# Nanobody side chains against an enterobacterial Hpt domain

The target was an Hpt domain-containing protein from Enterobacteriaceae, and the sequence used may represent only one domain of it.

Target sequence: MSETSRAAFDEKRLAVLAQGNRSLMLTALRDAQRENRRDLEAARVAAREENYPSVKHHIHRLNGTAQLLGANELVNIAQRLEDRLPDAISTTELINVLDQIESSLNKLEQSIECFQS

Starting nanobody (VHH): QVQLVETGGGLVQAGGSLRLSCAASGRTTDTTVMAWFRQAPGTEREFVALILGETFKIYADSVKGRFVISRDNDKNMAYLQMNSLKSEDTAIYYCGALRIKPGTGGGPGSLYWYWGQGTQVTVSS

Predicted starting complex, target first:
Amino acid sequence: MSETSRAAFDEKRLAVLAQGNRSLMLTALRDAQRENRRDLEAARVAAREENYPSVKHHIHRLNGTAQLLGANELVNIAQRLEDRLPDAISTTELINVLDQIESSLNKLEQSIECFQS
Amino acid sequence: QVQLVETGGGLVQAGGSLRLSCAASGRTTDTTVMAWFRQAPGTEREFVALILGETFKIYADSVKGRFVISRDNDKNMAYLQMNSLKSEDTAIYYCGALRIKPGTGGGPGSLYWYWGQGTQVTVSS
Repeated sequence: MSETSRAAFDEKRLAVLAQGNRSLMLTALRDAQRENRRDLEAARVAAREENYPSVKHHIHRLNGTAQLLGANELVNIAQRLEDRLPDAISTTELINVLDQIESSLNKLEQSIECFQS
Repeated sequence: QVQLVETGGGLVQAGGSLRLSCAASGRTTDTTVMAWFRQAPGTEREFVALILGETFKIYADSVKGRFVISRDNDKNMAYLQMNSLKSEDTAIYYCGALRIKPGTGGGPGSLYWYWGQGTQVTVSS
């Protein structure tokens, strides 16, 4: 539980934010995951419409939420994508990076499940 | 570096409403997260609400449904709308801002809280 959960988010950061309240830490993790999934889906919709400024908007929001959690893998992927939007990325590359973001969210979900139990 | 000033506290009867404001100045890039905490006499400071960016919000269970946190990034302001106030909401309310930098290469990021001076909210029965 402890070793695996630290791999995907920063438990110490969340404990500082929640002042050690585990219930609030779980609320933050779950709410952030819900928002991250919504932003990823909106980014995928925007990508299909070739609305790259809208993709950047949703990636920016996802990056901020990931930073709150200290989800460093997700932050790194999101930041690099955000820096390339709207002009410096092909649609093929964009879809590939969105898939990487989804994979990172799945890893984060597993860590949350471990933290919960 | 960052200065936070709360306003809007005061005396209000139970069931009433108040709106707290928090003005941030200085290095406002360090206000990615803004929050409200409160402290009643003889207790530890208690989390009330947090906002990240414009839309991601977290509330303590005791205030969920009654309090609404918001912000105006253009004015570097955060707000706490407090409705249906109860006597147990009586406290000094502190605005906080959290500087968050992610770690790189697996190291921890920087984390630092800025605090305002607090504003008193008193709810009379």

Residues are numbered sequentially along each chain, not by an antibody scheme. The site was almost entirely helical. It included the target's nonpolar Val16, Leu17, Leu24, Ala28 and Leu68, charged residues such as Arg13, Glu35 and Arg61, and Gln19 in a loop. The starting nanobody covered it with CDR2, CDR3 and the framework residues Phe37 and Phe47.

All structures and binding outcomes were computed, and none was checked by experiment. Every mutant was made from the best design so far, called the parent, and compared with it. All changes were in the binder.

## The side near target His60 and Arg61

The first mutant was Thr28Ile + Gly53Arg + Trp113Tyr. Thr28 in CDR1 and Gly53 in CDR2 had no lasting contact with the target, while Trp113 in CDR3 lay against target Leu17. The combination was predicted to improve binding and became the parent. Arg53 hydrogen-bonded to target Thr65 and the backbone of Arg61, resting against that arginine despite their like charges. Tyr113 touched target Val16 and Leu17 and hydrogen-bonded to the Leu17 backbone. Ile28 stayed clear, and binder Leu52 lost touch with Thr65. The new hydrogen bonds probably helped, but no single change could be credited.

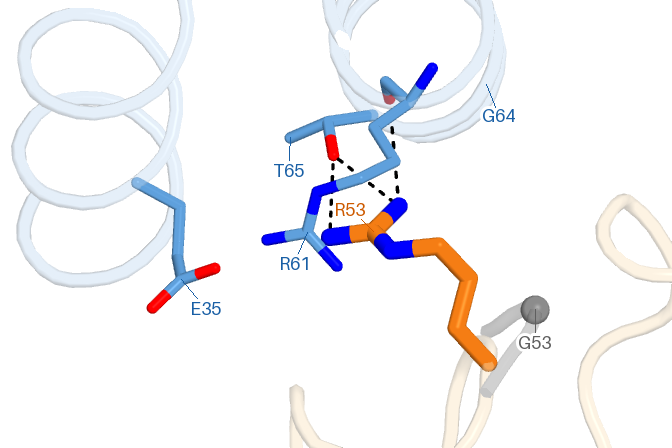
Gly53Arg with target Glu35, Arg61, Gly64 and Thr65; close-ups show the old side chain in gray, the new one in orange and target residues in blue. The close-ups each come from a single predicted structure, whose polar contacts are dashed; the text goes by what most predictions agree on, which may be fewer bonds.

In Asp30Phe + Gly106Val, the CDR1 aspartate had grazed target His60, and the CDR3 glycine had made no regular contact. This mutant scored below the parent. Phe30 settled against target His60 and Arg61, and Val106 brushed Asp10 and Lys12. The added contact may not have repaid the loss of a polar side chain or a flexible glycine.

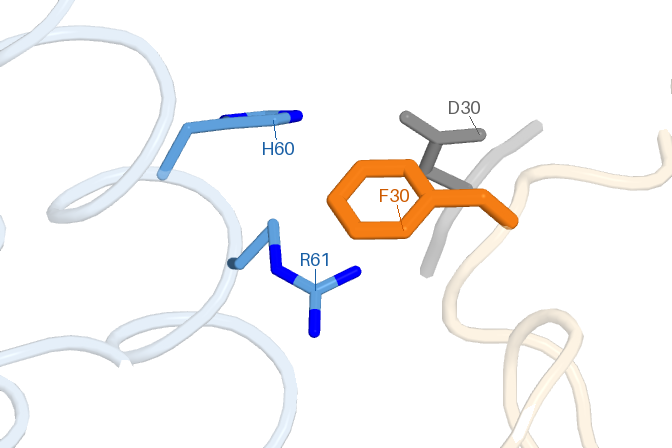
Asp30Phe with target His60 and Arg61.

Thr55Asp altered a CDR2 residue that, in this parent, only skimmed target Arg61. Computed binding went up, and the change was kept. Asp55 formed a salt bridge with Arg61, which apparently outweighed its closeness to the negative target Glu35. Binder Ile58 also gained contact with target Thr27, and Tyr113 with Gln19, although Arg53 lost its hydrogen bond to the Arg61 backbone.

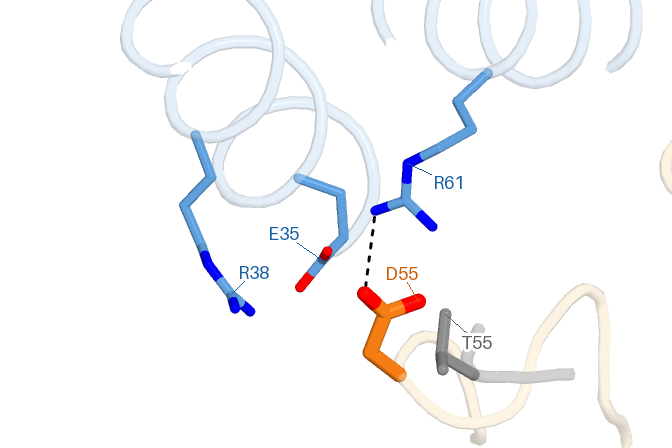
Thr55Asp with target Glu35, Arg38 and Arg61.

## CDR2 and CDR3 across the helical face

Tyr113Lys replaced the ring that lay against target Leu17 and Gln19 and hydrogen-bonded to the Leu17 backbone. The mutant was predicted to bind worse. Lys113 touched only target Val16, and binder Ile58 lost Leu24 and Thr27. A flexible, charged chain was presumably a poor substitute for a broad ring with a well-placed hydroxyl.

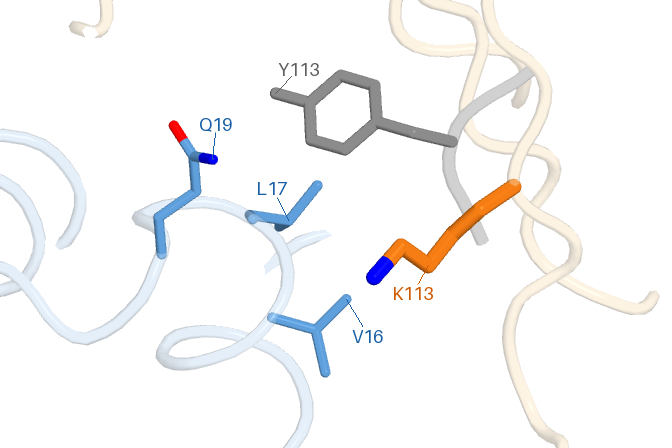
Tyr113Lys with target Val16, Leu17 and Gln19.

Arg53Leu + Asp55Ser removed two CDR2 charges. Arg53 had rested against target Arg61 and hydrogen-bonded to Thr65, while Asp55 had made the salt bridge. The pair was predicted to be about neutral, and the parent was retained. Leu53 still lay against Arg61, and Ser55 hydrogen-bonded to it. Binder Leu52 regained target Thr65, while Ile58 lost Leu24. Relief of the repulsions with Arg61 and Glu35 may have offset the lost salt bridge.

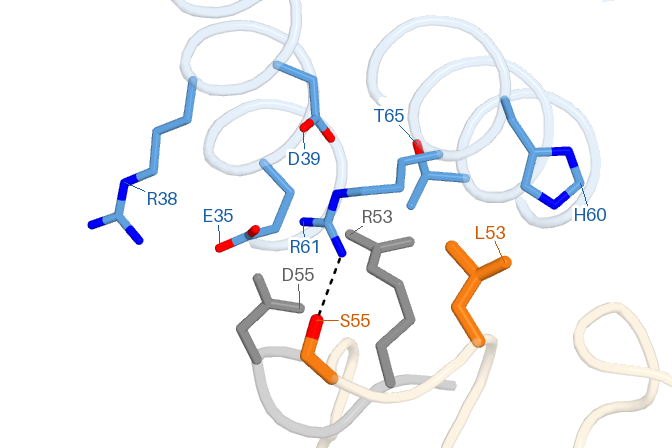
Arg53Leu + Asp55Ser with target Glu35, Arg38, Asp39, His60, Arg61 and Thr65.

Next came Phe56Leu + Leu111Glu. Phe56 in CDR2 had covered target Asp31, Ala32 and Glu35, and Leu111 in CDR3 had leaned on target Arg13. Together the changes were predicted to impair binding. Leu56 touched Asp31 and Leu68 but no longer Ala32 or Glu35, and Glu111 formed a salt bridge with Arg13. Binder Ile58 lost target Leu24 and Thr27, while Leu98 gained Val16. The new ion pair seemed insufficient to make up for the lost packing.

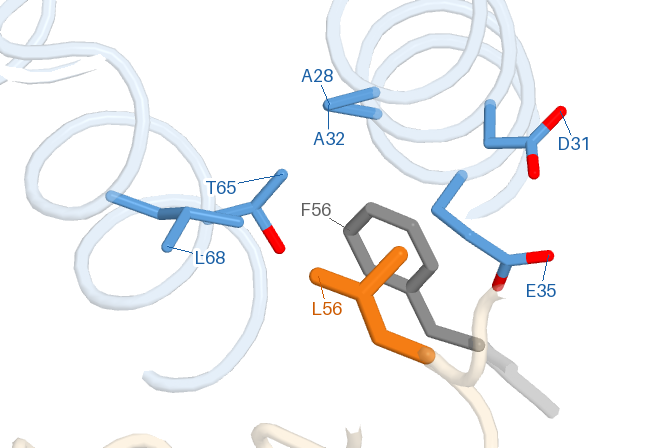
Phe56Leu with target Ala28, Asp31, Ala32, Glu35, Thr65 and Leu68.

Arg53Trp + Phe56Asp changed both the arginine beside target Arg61 and Thr65 and the ring over Asp31, Ala32 and Glu35. Computed binding fell sharply. The complex could not be modelled reliably, so no new contacts could be assigned. An aspartate facing two acidic target residues was a plausible cause, though the bulky tryptophan may also have interfered.

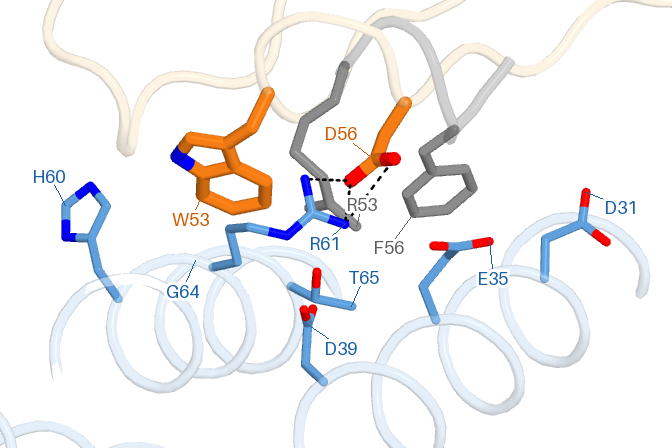
Arg53Trp + Phe56Asp with target Asp31, Glu35, Asp39, His60, Arg61, Gly64 and Thr65.

Tyr112Ile concerned a CDR3 residue in only glancing contact with target Val16. It was predicted to be deleterious. Ile112 made no lasting contact, Tyr113 lost its hydrogen bond to the target, and Ile58 lost Leu24 and Thr27, although binder Phe47 gained a backbone hydrogen bond to Gln19. The effect was probably indirect, perhaps because a β-branched residue altered the loop beside Tyr113.

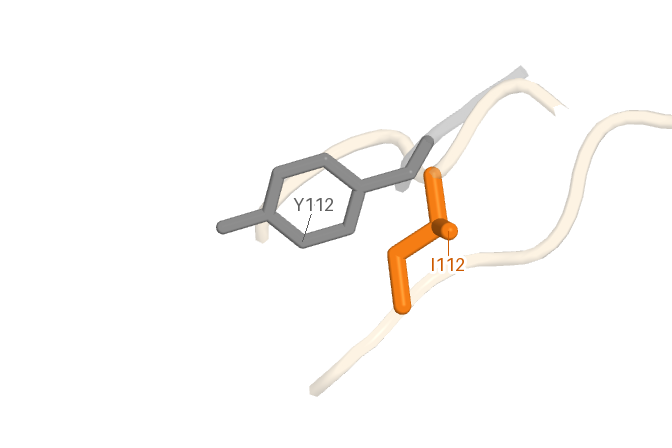
Tyr112Ile, with the parent laid onto the mutant's pose and no target residue near enough to draw.

## Around target Leu17, Leu24 and Leu68

Leu50Gly removed a CDR2 side chain that sat against target Leu17. This mutant scored far below the parent. Gly50 did not reach the target, and the contacts of binder Ile58 with Thr27 and Tyr113 with Gln19 also disappeared. The change probably left a cavity in the nonpolar cluster around Leu17 and loosened its surroundings.

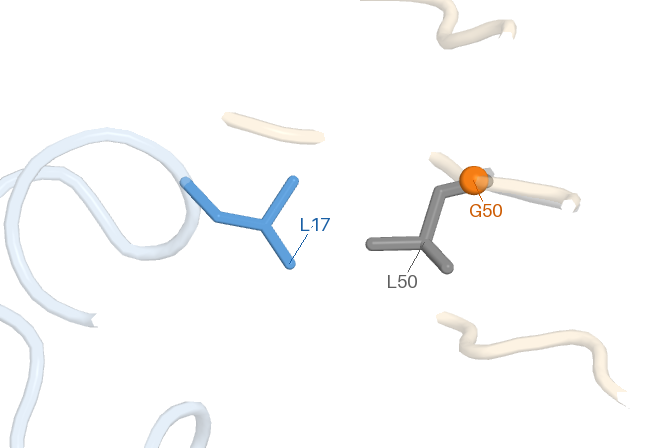
Leu50Gly with target Leu17.

Leu52Thr + Leu98Ile + Ile100Val varied three aliphatic residues. Leu52 in CDR2 had lightly touched target Thr65 and Leu68; in CDR3, Leu98 had lain against Leu17 and Ile100 had grazed Arg13. The mutant was predicted to bind much worse. Thr52 lost contact, Ile98 kept Leu17, and Val100 met target Gln67 and Leu68. The nanobody shifted, gaining backbone hydrogen bonds to target Gln19 and Arg61 but losing the contacts of its Asp30 with His60 and Arg53 with Arg61. Even these modest changes of shape apparently disturbed the fit when combined.

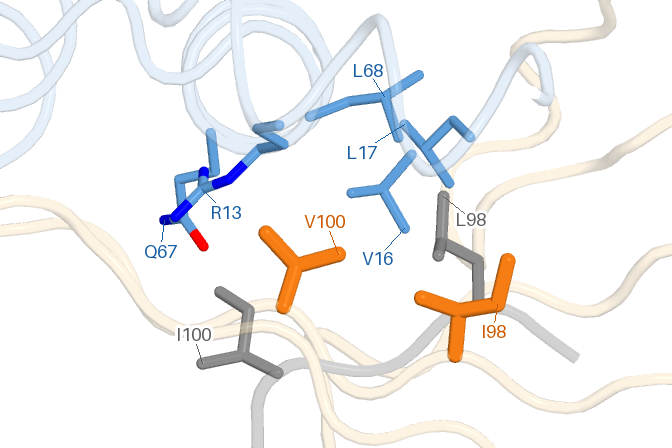
Leu98Ile and Ile100Val with target Arg13, Val16, Leu17, Gln67 and Leu68.

Ile58Val trimmed one carbon from a CDR2 side chain spanning target Leu24, Thr27 and Ala28. Computed binding went down steeply. Val58 reached only Ala28, and binder Tyr113 lost its hold on Leu17 and Gln19, while Pro108 picked up target Asn72. Isoleucine's extra reach seemed to help seat the nanobody well beyond this one position.

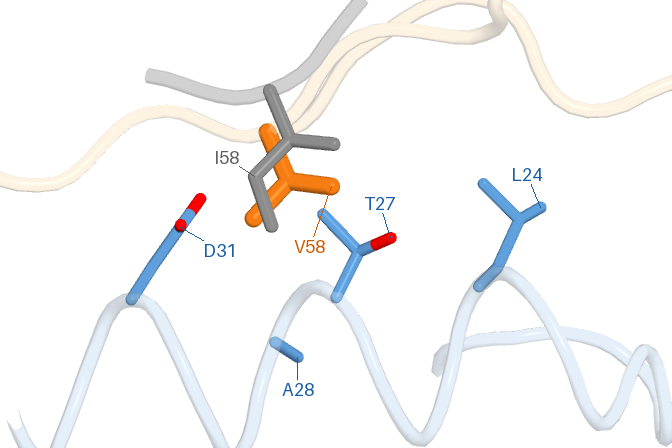
Ile58Val with target Leu24, Thr27, Ala28 and Asp31.

Tyr112Arg returned to the CDR3 residue that skimmed target Val16. The mutant scored above the parent and replaced it. Arg112 touched Val16 just as lightly, and nothing else was gained or lost, so the contacts did not explain the result.

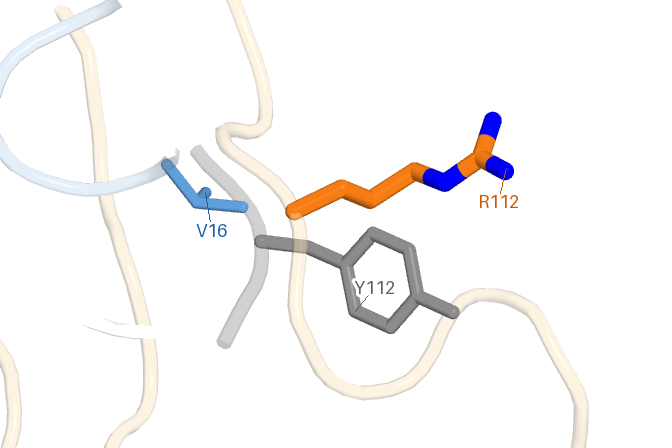
Tyr112Arg with target Val16.

Leu50Val + Asp55Glu + Tyr113Asn altered the leucine against target Leu17, the aspartate paired with Arg61, and the tyrosine engaging Leu17 and Gln19. The set was predicted to be strongly deleterious. Val50 still touched Leu17 and Glu55 kept the salt bridge, but Asn113 merely brushed target Val16. Binder Val33 lost Leu17 and Phe56 lost Glu35, while Asp30 gained packing against His60. Loss of the tyrosine was the likeliest cause, though it was not isolated here.

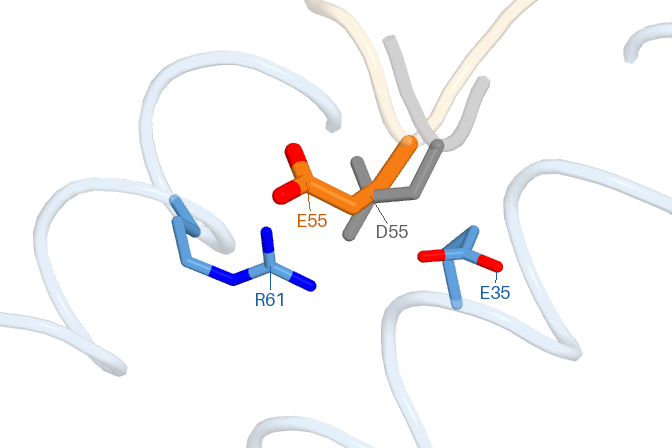
Asp55Glu with target Glu35 and Arg61.

Ile58Leu + Tyr113Leu put leucine at two positions. Ile58 had rested on target Thr27 and Ala28, and Tyr113 on Leu17 and Gln19. These changes were predicted to impair binding greatly. Leu58 touched Ala28 and Asp31 instead, Leu113 made only slight contact with Val16, and binder Val33 lost Leu17. Nonpolar character alone was evidently not enough at one or both positions.

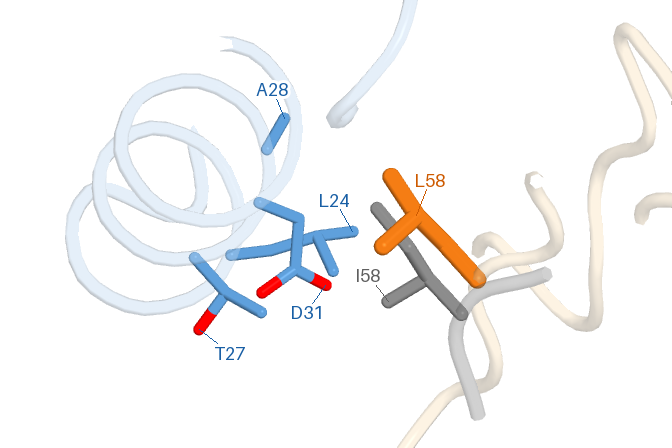
Ile58Leu with target Leu24, Thr27, Ala28 and Asp31.

## CDR3 and its neighbours

In Asp55His + Pro102Leu + Leu111Trp, the aspartate had paired with target Arg61, the CDR3 proline had grazed Gln67, and the leucine had lain against Arg13. The mutant ranked far below the parent in computed binding. No trustworthy arrangement of the complex emerged. Loss of the charge, loss of proline's rigidity or crowding by tryptophan could each have contributed.

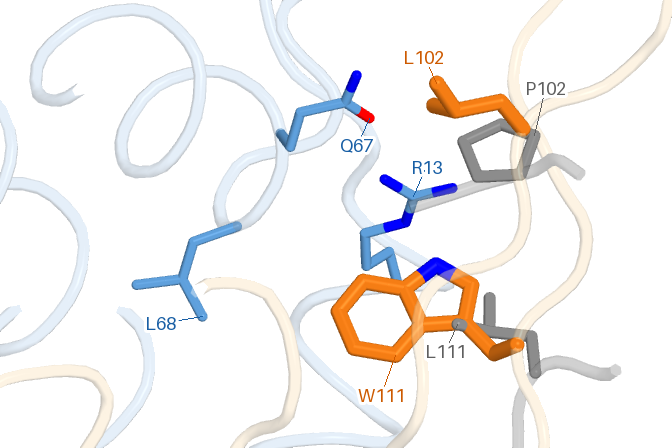
Pro102Leu and Leu111Trp with target Arg13, Gln67 and Leu68, the mutant laid onto the parent's pose.

Tyr113Glu put an acid in place of the ring that contacted target Leu17 and Gln19. It was predicted to bind far worse. Glu113 only grazed target Val16, and binder Val33 and Leu50 both lost Leu17. A carboxylate could neither cover the leucine nor donate a hydrogen bond to its backbone, and the tyrosine may also have steadied the surrounding cluster.

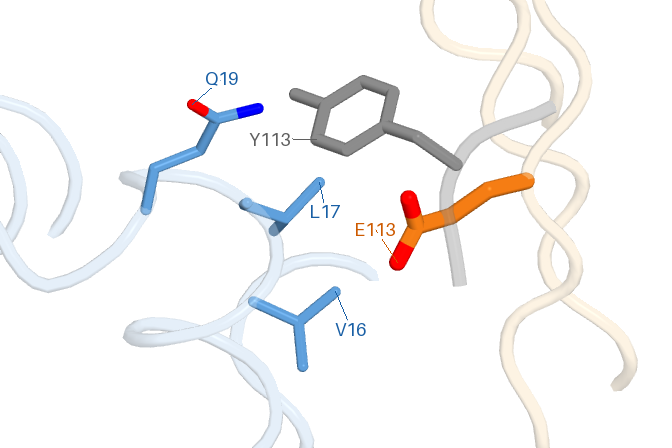
Tyr113Glu with target Val16, Leu17 and Gln19.

Val33Arg + Asp55Asn + Ile100Gln touched all three CDRs. Val33 in CDR1 had sat against target Leu17, and Asp55 had paired with Arg61. Ile100 had lain against target Gln67 and Leu68, with a backbone hydrogen bond to Arg13. Computed binding dropped substantially. The binding geometry was too uncertain to interpret, but a long, charged side chain beside Leu17 and a polar one beside Leu68 were both plausible liabilities.

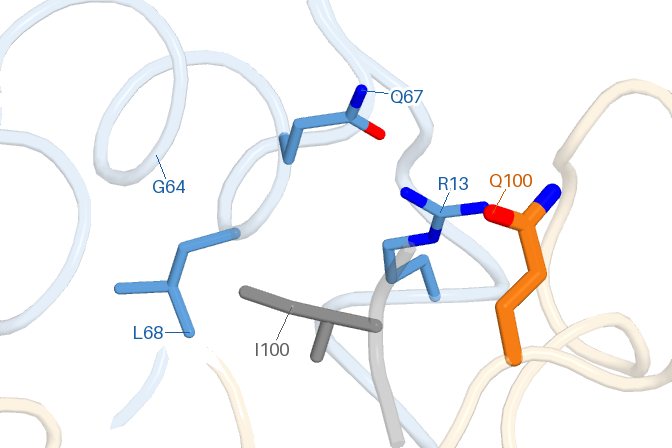
Ile100Gln with target Arg13, Gly64, Gln67 and Leu68, the mutant laid onto the parent's pose.

Ile100Leu + Pro108Ser changed that same isoleucine, next to target Arg13, Gln67 and Leu68, along with a CDR3 proline that had no regular target contact. The pair was predicted to be beneficial and was carried forward. Leu100 kept the isoleucine's contacts, Ser108 stayed clear of the target, and binder Leu52 gained contact with Thr65. A subtle adjustment of fit or loop shape was possible, but the two changes were not separated.

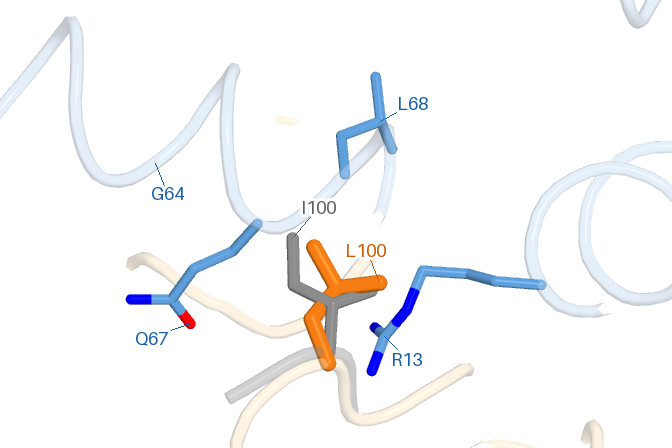
Ile100Leu with target Arg13, Gly64, Gln67 and Leu68.

## The resulting interface

That mutant was the best design overall. It carried Thr28Ile + Gly53Arg + Thr55Asp + Ile100Leu + Pro108Ser + Tyr112Arg + Trp113Tyr, had a confidently modelled interface, and was predicted to bind far better than the starting nanobody.

Final sequence: QVQLVETGGGLVQAGGSLRLSCAASGRITDTTVMAWFRQAPGTEREFVALILREDFKIYADSVKGRFVISRDNDKNMAYLQMNSLKSEDTAIYYCGALRLKPGTGGGSGSLRYYWGQGTQVTVSS

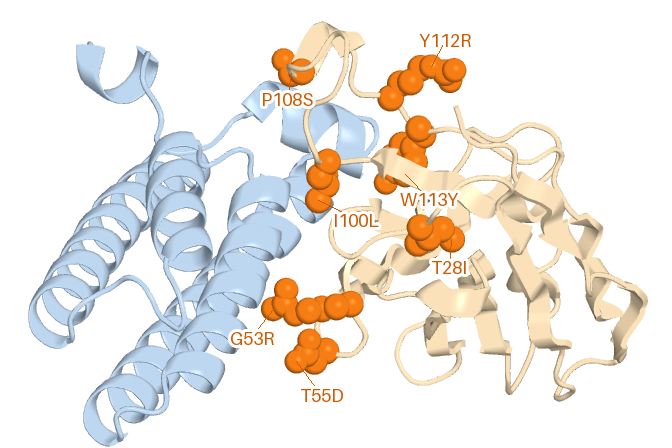
The whole final complex, with the target in pale blue, the binder in pale orange and side chains that differ from the start as orange spheres.

The predictions favored a nonpolar enclosure of target Leu17, supplied by binder Val33, Leu50, Leu98 and Tyr113. Tyrosine suited position 113 by combining a ring with a hydrogen bond to the target backbone. Isoleucine at 58 had the reach to span target Leu24, Thr27 and Ala28. Single changes supported the roles of Leu50, Ile58 and Tyr113. Evidence from combined changes also favored phenylalanine at 56, over target Asp31, Ala32 and Glu35, and leucine at 100, beside Gln67 and Leu68.

Near target Arg61, the predictions favored aspartate at binder position 55, although serine paired with Leu53 served about as well. Arg53 formed a salt bridge with target Asp39 in the final model. Arginine was preferred at 112 for reasons the contacts did not reveal.

The predictions argued against shrinking binder Leu50 or Ile58, replacing Tyr113 with a charged or smaller side chain, and putting isoleucine at 112. With less certainty, they disfavored an acid at 56 and polar residues facing the target's leucines. Overall, they favored keeping the close nonpolar fit intact and adding polar contacts around it.